The binder covers a largely helical surface of a bacterial group II intron maturase-specific domain-containing protein, where aromatic and aliphatic side chains lie among charged ones, many of them arginines. The site extends onto loops toward the target's C-terminus, and the binder is a nanobody (VHH).

Target sequence: MRTEKSRLRRSLLSLQELMRRIRHHTIGDQVGEINDFLRGHYAYYRVAGNLRCLVKVYRAVERYWRQMLRSRSWAGRRLTWDQYHQIKARTPLLKPKLRLPHAELQALAVL

Starting nanobody: EVQLLESGGGEVQPGGSLRLSCAASGFRIRYSMMSWYRQAPGKQREWVSTIFPIGDIRYAESVKGRFTISRDNAKNTLYLQMSSLRAEDTAVYYCAKITDGSDPDVAGVTYYWGQGTLVTVKP

This is the structural model for those sequences.
């Protein structure tokens, strides 16, 4: 049986791999793929009742995605924090919400 | 555009086995929460199984130990291996993916569905 810490680490590595792969896609497409992963990931941790893991993943995505967006720029351009916040405001990353673990998962799985 | 195409359904005797496939396009199955549902005639759609992005799996109690969900990320295909089939497993089976606009709020979630594949277990 794997620990929740080990599972969190694997989730973060998978998200980092994803974000590296897609960093040259349009912002809308990147957000779509990141949010698709986050949606499934949040559903899993809501079953476990572990809000801290949800928040840790979200904050890691914010930091790493900014790093990936900065890595796609041509020489002489640097994405500022203000510019990054504007991107997030226009195409938001999916934020975690507190949910009842078992009932919410069952309803999500049915829908 | 998201598309899901189920296949592999057919007639089988009780105790038999089938493997269903769901070919996905327009997204990467590796990073998605993917599910199987089924609908028997005159009944509501019923959840069967879900695989989460990092590979964690859940099954409905009625199919535990008999059905196995899996995926081939290279072929972008979801599978459902069914064994020890019973008459009550007769249904149209659907592959499902949560739509891009869905909120984790259960009340607002919608799915992309495939066309379904019919599984008939003879009485």
């Amino acid at each position: 049986m794997r620990t929740e810490k080990s599972r969190l680490r694997r989730s973060l590595l998978s998200l980092q791999e994803l974000m590296r792969r897609i960093r040259h896609h349009t912002i809308g497409d990147q957000v779509g793929e990141i949010n698709d992963f986050l949606r499934g990931h949040y559903a899993y941790y809501r079953v476990a009742g572990n809000l801290r893991c949800l928040v840790k993943v979200y904050r890691a995505v914010e930091r790493y995605w900014r790093q990936m967006l900065r890595s796609r720029s041509w020489a002489g351009r640097r994405l500022t924090w203000d510019q990054y916040h504007q991107i997030k405001a226009r195409t938001p990353l999916l934020k975690p919400k507190l949910r009842l673990p078992h009932a919410e998962l069952q309803a999500l799985a049915v829908l | 555009e998201v598309q899901l195409l189920e296949s592999g359904g057919g007639e089988v005797q009780p105790g038999g086995s089938l493997r269903l496939s769901c070919a996905a396009s327009g997204f990467r199955i590796r990073y998605s929460m993917m599910s199987w549902y089924r609908q028997a005639p005159g009944k509501q759609r019923e959840w069967v199984s879900t695989i989460f992005p990092i590979g964690d799996i859940r099954y409905a109690e009625s199919v535990k130990g008999r059905f196995t969900i899996s995926r081939d990320n290279a072929k972008n295909t979801l599978y459902l291996q069914m064994s020890s089939l019973r008459a009550e497993d007769t249904a149209v089976y659907y592959c499902a993916k949560i739509t891009d606009g869905s909120d984790p709020d259960v009340a607002g979630v919608t799915y992309y569905w495939g066309q379904g594949t019919l599984v008939t277990v003879k009485p």

Residues are numbered sequentially along each chain, with no antibody scheme. All structures and effects described here are predictions from a model, and none has been checked by experiment.

At the start, Y31 in the binder's CDR1 rests against target L18 and F37, while CDR2 lies over target R7, A43 and Y44. CDR3 reaches target R39, K97 and L108. Each step makes one or more replacements in the parent, meaning the best design so far.

V109L, in CDR3, improves predicted binding and is carried forward. The valine sits against target L108, whereas the longer leucine only grazes target E104 and L105, and the nanobody shifts on the surface. These light contacts do not explain the gain, which may come from the new placement.

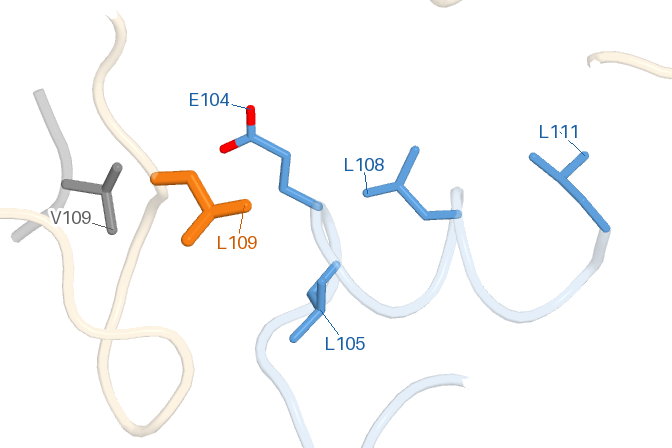
V109L with target E104, L105, L108 and L111, showing the old side chain in gray, the new one in orange and target residues in blue. The close-ups each come from a single predicted structure, whose polar contacts are dashed; the text follows the consensus of the predictions, so the two can differ.

A107G, also in CDR3, is favored by the calculation and joins the parent. The alanine brushes target H102; the glycine lies lightly against target R46, L100 and P101. The nanobody moves again, bringing binder M33 onto target A43 and V47, and binder P53 from target G40 to Y44. Binder S32 loses its hydrogen bond to target D36, and binder F52 leaves target A43. Glycine's backbone freedom plausibly lets the loop settle differently.

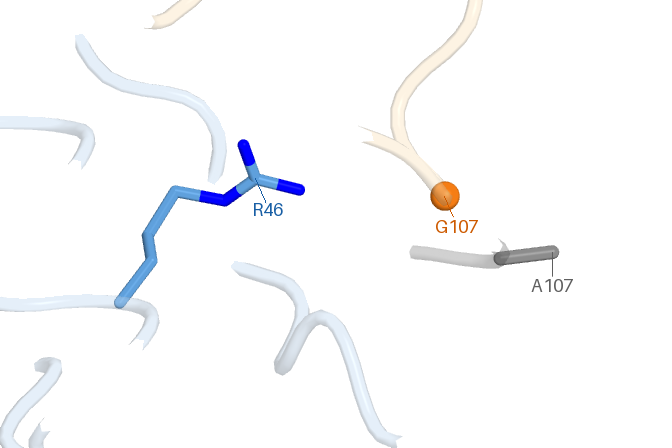
A107G beside target R46, with the old binder laid onto the new pose.

Y31D in CDR1, combined with V106Y and G107A in CDR3, greatly reduces predicted binding. In the parent, Y31 hydrogen-bonds to target E17 and R21 and lies against L18 and F37, while both CDR3 residues only skim the target. The variant cannot be placed reliably. Losing the aromatic ring is a plausible cause, but the replacements are not separated here.

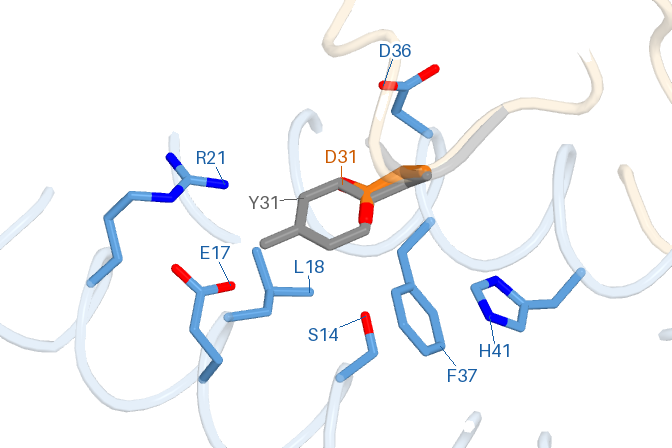
Y31D laid onto the parent's pose, among target residues including E17, L18, R21 and F37.

With D56L in CDR2, predicted binding is essentially unchanged, and the parent keeps its aspartate. A salt bridge to target R2 gives way to glancing contacts with target R7, R10 and Y44. Binder P53 regains target G40, while binder I54 and L109 lose target S11 and P101, respectively. The salt bridge seems dispensable, as exposed ion pairs often are.

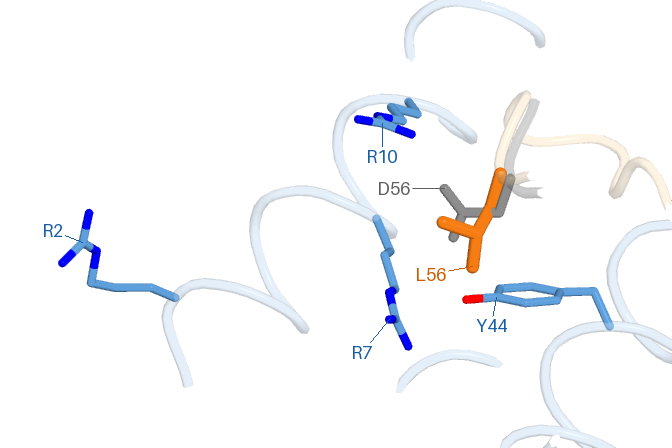
D56L with target R2, R7, R10 and Y44.

R58M, another CDR2 replacement, is disfavored by the calculation. The arginine hydrogen-bonds to the backbone of target A109 and V110. Methionine cannot donate such bonds and instead leans on V110. Elsewhere, binder T99 gains contact with target R39 and binder I54 loses target S11. Nonpolar contact appears to be a poor exchange at this end of the target.

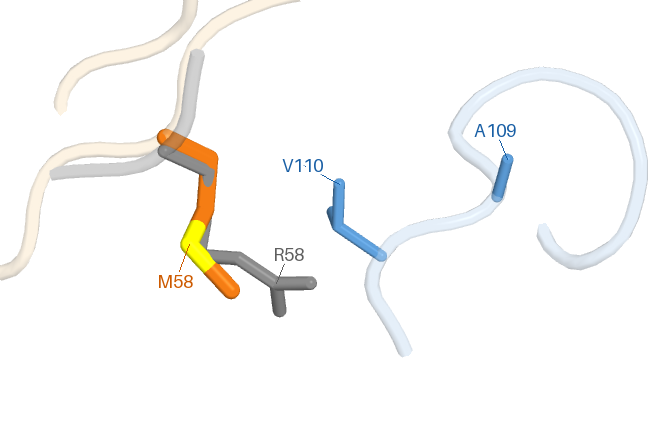
R58M beside target A109 and V110.

D100E, in CDR3, sharply reduces predicted binding. The aspartate fits against target R39, Y42 and R46, forming a salt bridge with R46 and a main-chain hydrogen bond with the backbone of R39. Glutamate keeps the charge but adds a methylene, and no dependable bound arrangement emerges. In this parent, the extra length may be hard to accommodate.

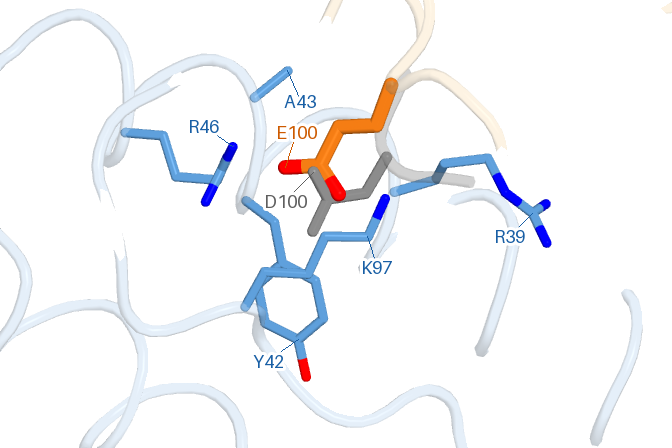
D100E among target R39, Y42, A43, R46 and K97.

R28W in CDR1 is strongly disfavored. Although the arginine lies against the like-charged target R21, it forms a salt bridge with target E33 and a backbone hydrogen bond to target D36. Tryptophan offers only a hydrogen bond to E33. CDR3 also loosens, as T99 loses its bond to the backbone of target R39 and L109 leaves target P101. A rigid, neutral ring probably suits this charged patch less well than a flexible cation.

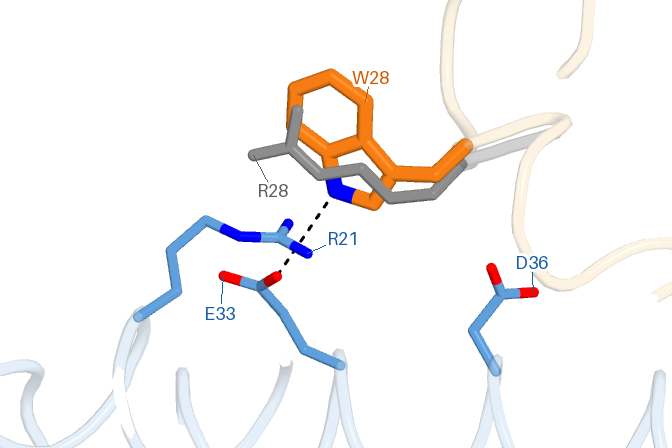
R28W with target R21, E33 and D36.

When R58L in CDR2 accompanies D100T and D105P in CDR3, predicted binding is greatly reduced, and the complex is too uncertain to show new contacts. Leucine cannot make the arginine's bonds to the target backbone, and threonine lacks the charge that pairs with target R46. Binder D105 has no stable contact to lose, but proline could constrain the loop. Any of these may contribute.

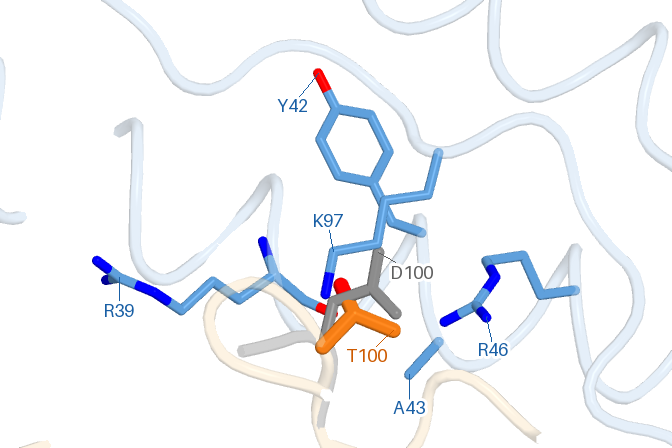
D100T laid onto the parent's pose, with target R39, Y42, A43, R46 and K97.

R58E leaves predicted binding about unchanged, so the parent retains R58. The glutamate gives up the bonds to target A109 and V110 and finds no lasting partner. Meanwhile, CDR3 gains a salt bridge from D100 to target K97, packing of V106 on target P101, and a backbone bond between G107 and target R99, although binder W47, T99 and L109 lose contacts. The gains may offset the losses, which suggests that missing hydrogen bonds alone do not account for the methionine result.

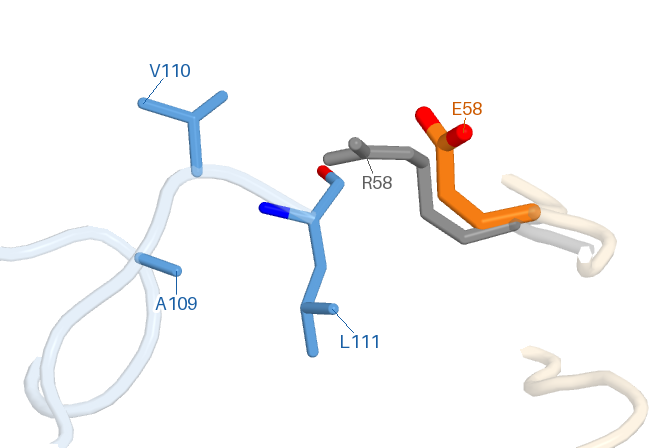
R58E beside target A109, V110 and L111.

I54W, in CDR2, is heavily disfavored by the calculation. The isoleucine nestles among target R7, R10, S11 and Y44, with its backbone hydrogen-bonded to R10. With tryptophan, the model finds no convincing way to seat the nanobody. The indole is probably too bulky for this space between helices.

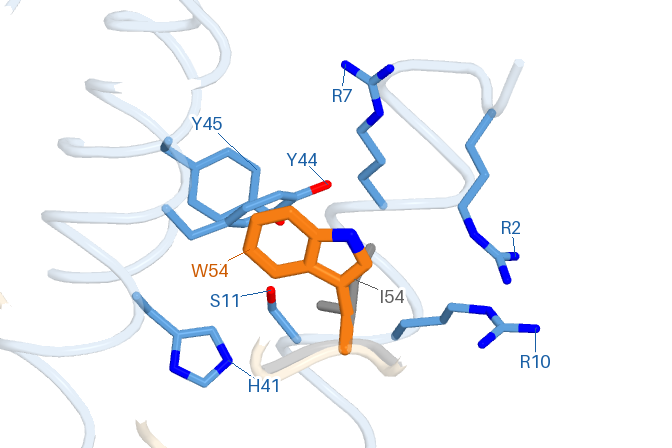
I54W laid onto the parent's pose, with target residues including R7, R10, S11 and Y44.

Y31E, made alone in CDR1, reduces predicted binding by a wide margin. It removes the tyrosine that bonds to target E17 and R21 and covers L18 and F37, and the variant has no trustworthy placement. A carboxylate would be a poor cover for those hydrophobic residues and could be repelled by E17. This step isolates position 31 and supports a role for its ring.

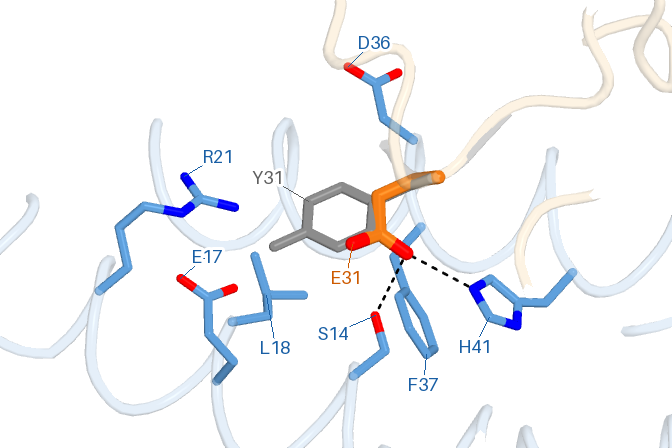
Y31E among target residues including E17, L18, R21 and F37.

R28K is disfavored by the calculation, though less severely than tryptophan at the same CDR1 position. Lysine remains near the positive target R21 but loses the salt bridge to target E33 and the backbone bond to target D36. Charge alone seems insufficient; arginine's reach and broad guanidinium group may matter too.

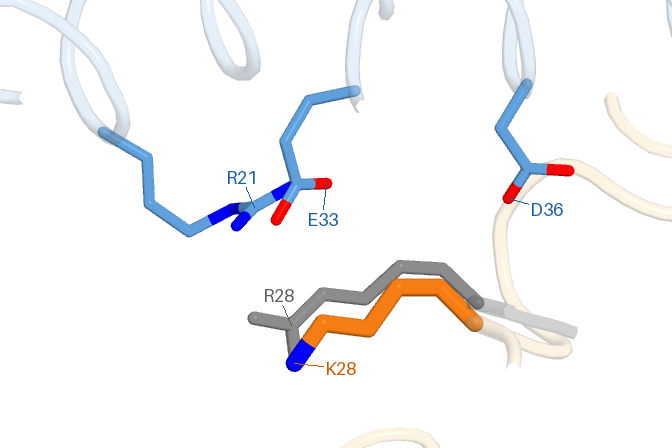
R28K with target R21, E33 and D36.

R30H in CDR1, with G101S and D105I in CDR3, improves predicted binding, and all three enter the parent. Histidine trades a salt bridge with target E17 for faint contact with target S14 and E17. Serine preserves the backbone bond to target K97, which the new isoleucine just reaches. Binder D100 gains a salt bridge to that lysine, and binder T99 and V106 settle on target R39 and P101, respectively. The bridge from binder R28 to target E33 is lost, as is some packing by binder W47 and I54. A better-seated CDR3 may outweigh these losses, but no single replacement can take the credit.

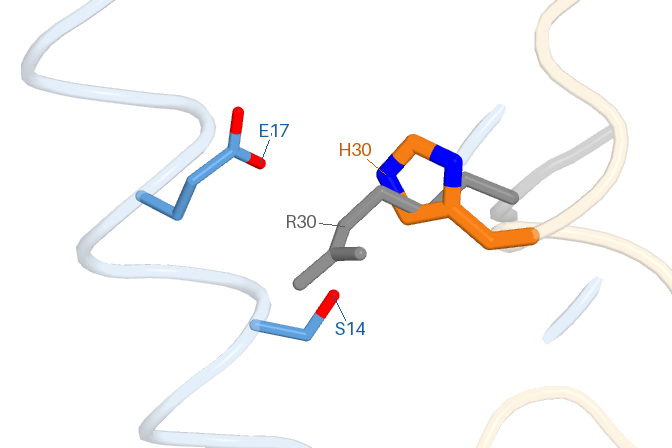
R30H beside target S14 and E17.

Applied to this new parent, Y31D, V106Y and G107A reduce predicted binding. D31 hydrogen-bonds to target S14 and H41 and still touches F37, but lacks the tyrosine's contacts with target E17, L18 and R21. Binder Y106 makes a backbone bond to target K97 in place of the valine's packing on P101. Binder A107 rests on target R99, its backbone now bonding to target R46 instead of R99. New salt bridges form at binder R28 and D56, while binder D100 loses its bridge to target K97. The result fits a need for Y31 without isolating it.

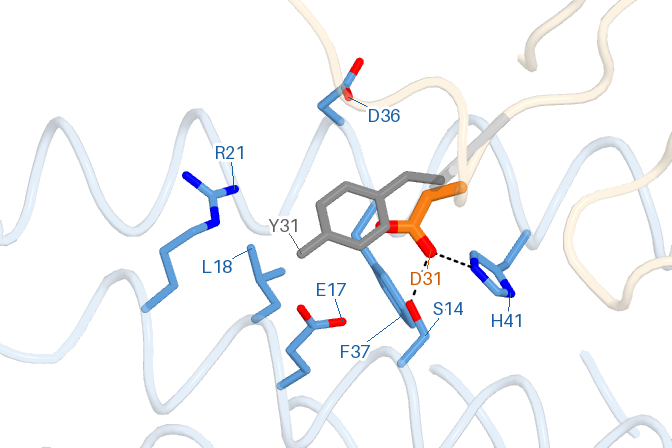
Y31D with target residues including S14, L18, F37 and H41.

A step spanning all three CDRs, Y31S with R58M and K97G, is strongly disfavored. It removes the aromatic cover over target L18 and F37, the hold of binder R58 on target L111, and the salt bridge from binder K97 to target D36. No reliable complex is modelled, so the cost cannot be divided among them.

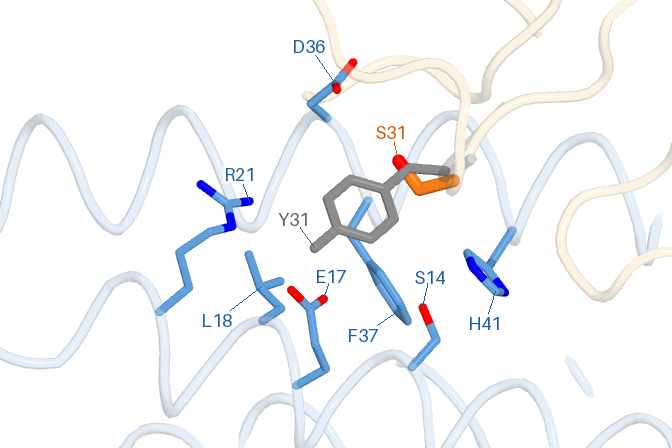
Y31S laid onto the parent's pose, near target residues including E17, L18, R21 and F37.

M33V in CDR1, together with D100E and V106Y in CDR3, is favored by the calculation, and the set is kept. Valine holds on to target A43 and Y44, while binder F52 takes over target V47. Glutamate retains the backbone bond to target R39 and the salt bridges to target R46 and K97, and now also lies against that lysine. Tyrosine spreads over target R99, L100 and P101, where valine met only P101. Binder R28 and D56 gain hydrogen bonds, though binder K97 loses its bridge to target D36. Since D100E alone was strongly disfavored in an earlier parent, its effect appears to depend on the surrounding sequence.

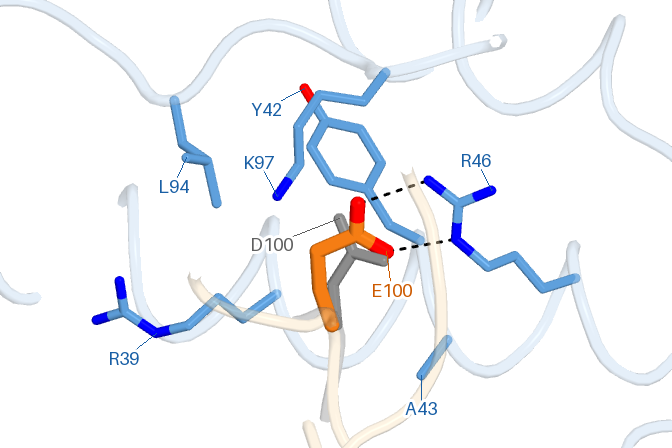
D100E among target R39, Y42, A43, R46, L94 and K97.

With Y106T in CDR3, predicted binding is reduced, and the tyrosine stays. Threonine still meets target L100 and P101 but no longer reaches R99, and framework W47 of the binder loses target L111. The broad ring probably covers this target loop more fully than a short, branched side chain can.

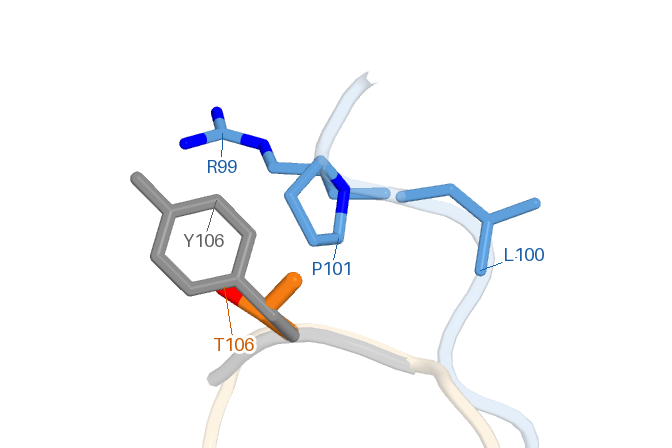
Y106T against target R99, L100 and P101.

The best design overall carries R30H, M33V, D100E, G101S, D105I, V106Y, A107G and V109L, and its predicted binding is greatly improved over the start, with a confidently modelled interface.

Final nanobody: EVQLLESGGGEVQPGGSLRLSCAASGFRIHYSVMSWYRQAPGKQREWVSTIFPIGDIRYAESVKGRFTISRDNAKNTLYLQMSSLRAEDTAVYYCAKITESSDPIYGGLTYYWGQGTLVTVKP

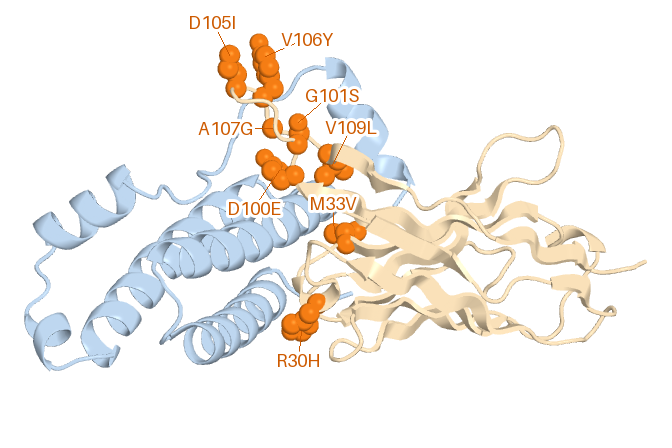
The whole final complex, with the target in pale blue, the binder in pale orange and side chains that differ from the start as orange spheres.

Against this target, the predictions favor a binder that covers the helices with CDR1 and CDR2 and lays CDR3 along the target loop from K97 to P101. In CDR1, they prefer tyrosine at 31, over target L18 and F37, and arginine at 28 rather than lysine or tryptophan. Nonpolar binder residues V33, F52, P53 and I54 gather around target Y44. In CDR3, the favored design has an acid at 100 between target R46 and K97, an aromatic ring at 106, glycine at 107 against the backbone of target R99, and leucine at 109 beside target A43, R46 and L108.

The calculations tolerate leucine at binder position 56 and glutamate at 58, with no gain from either. They argue against an acid at 31, tryptophan's bulk at 54, methionine at 58 and threonine in place of the ring at 106. Lengthening the acid at 100 is favored only alongside other replacements, so it is best judged together with the rest of the binder.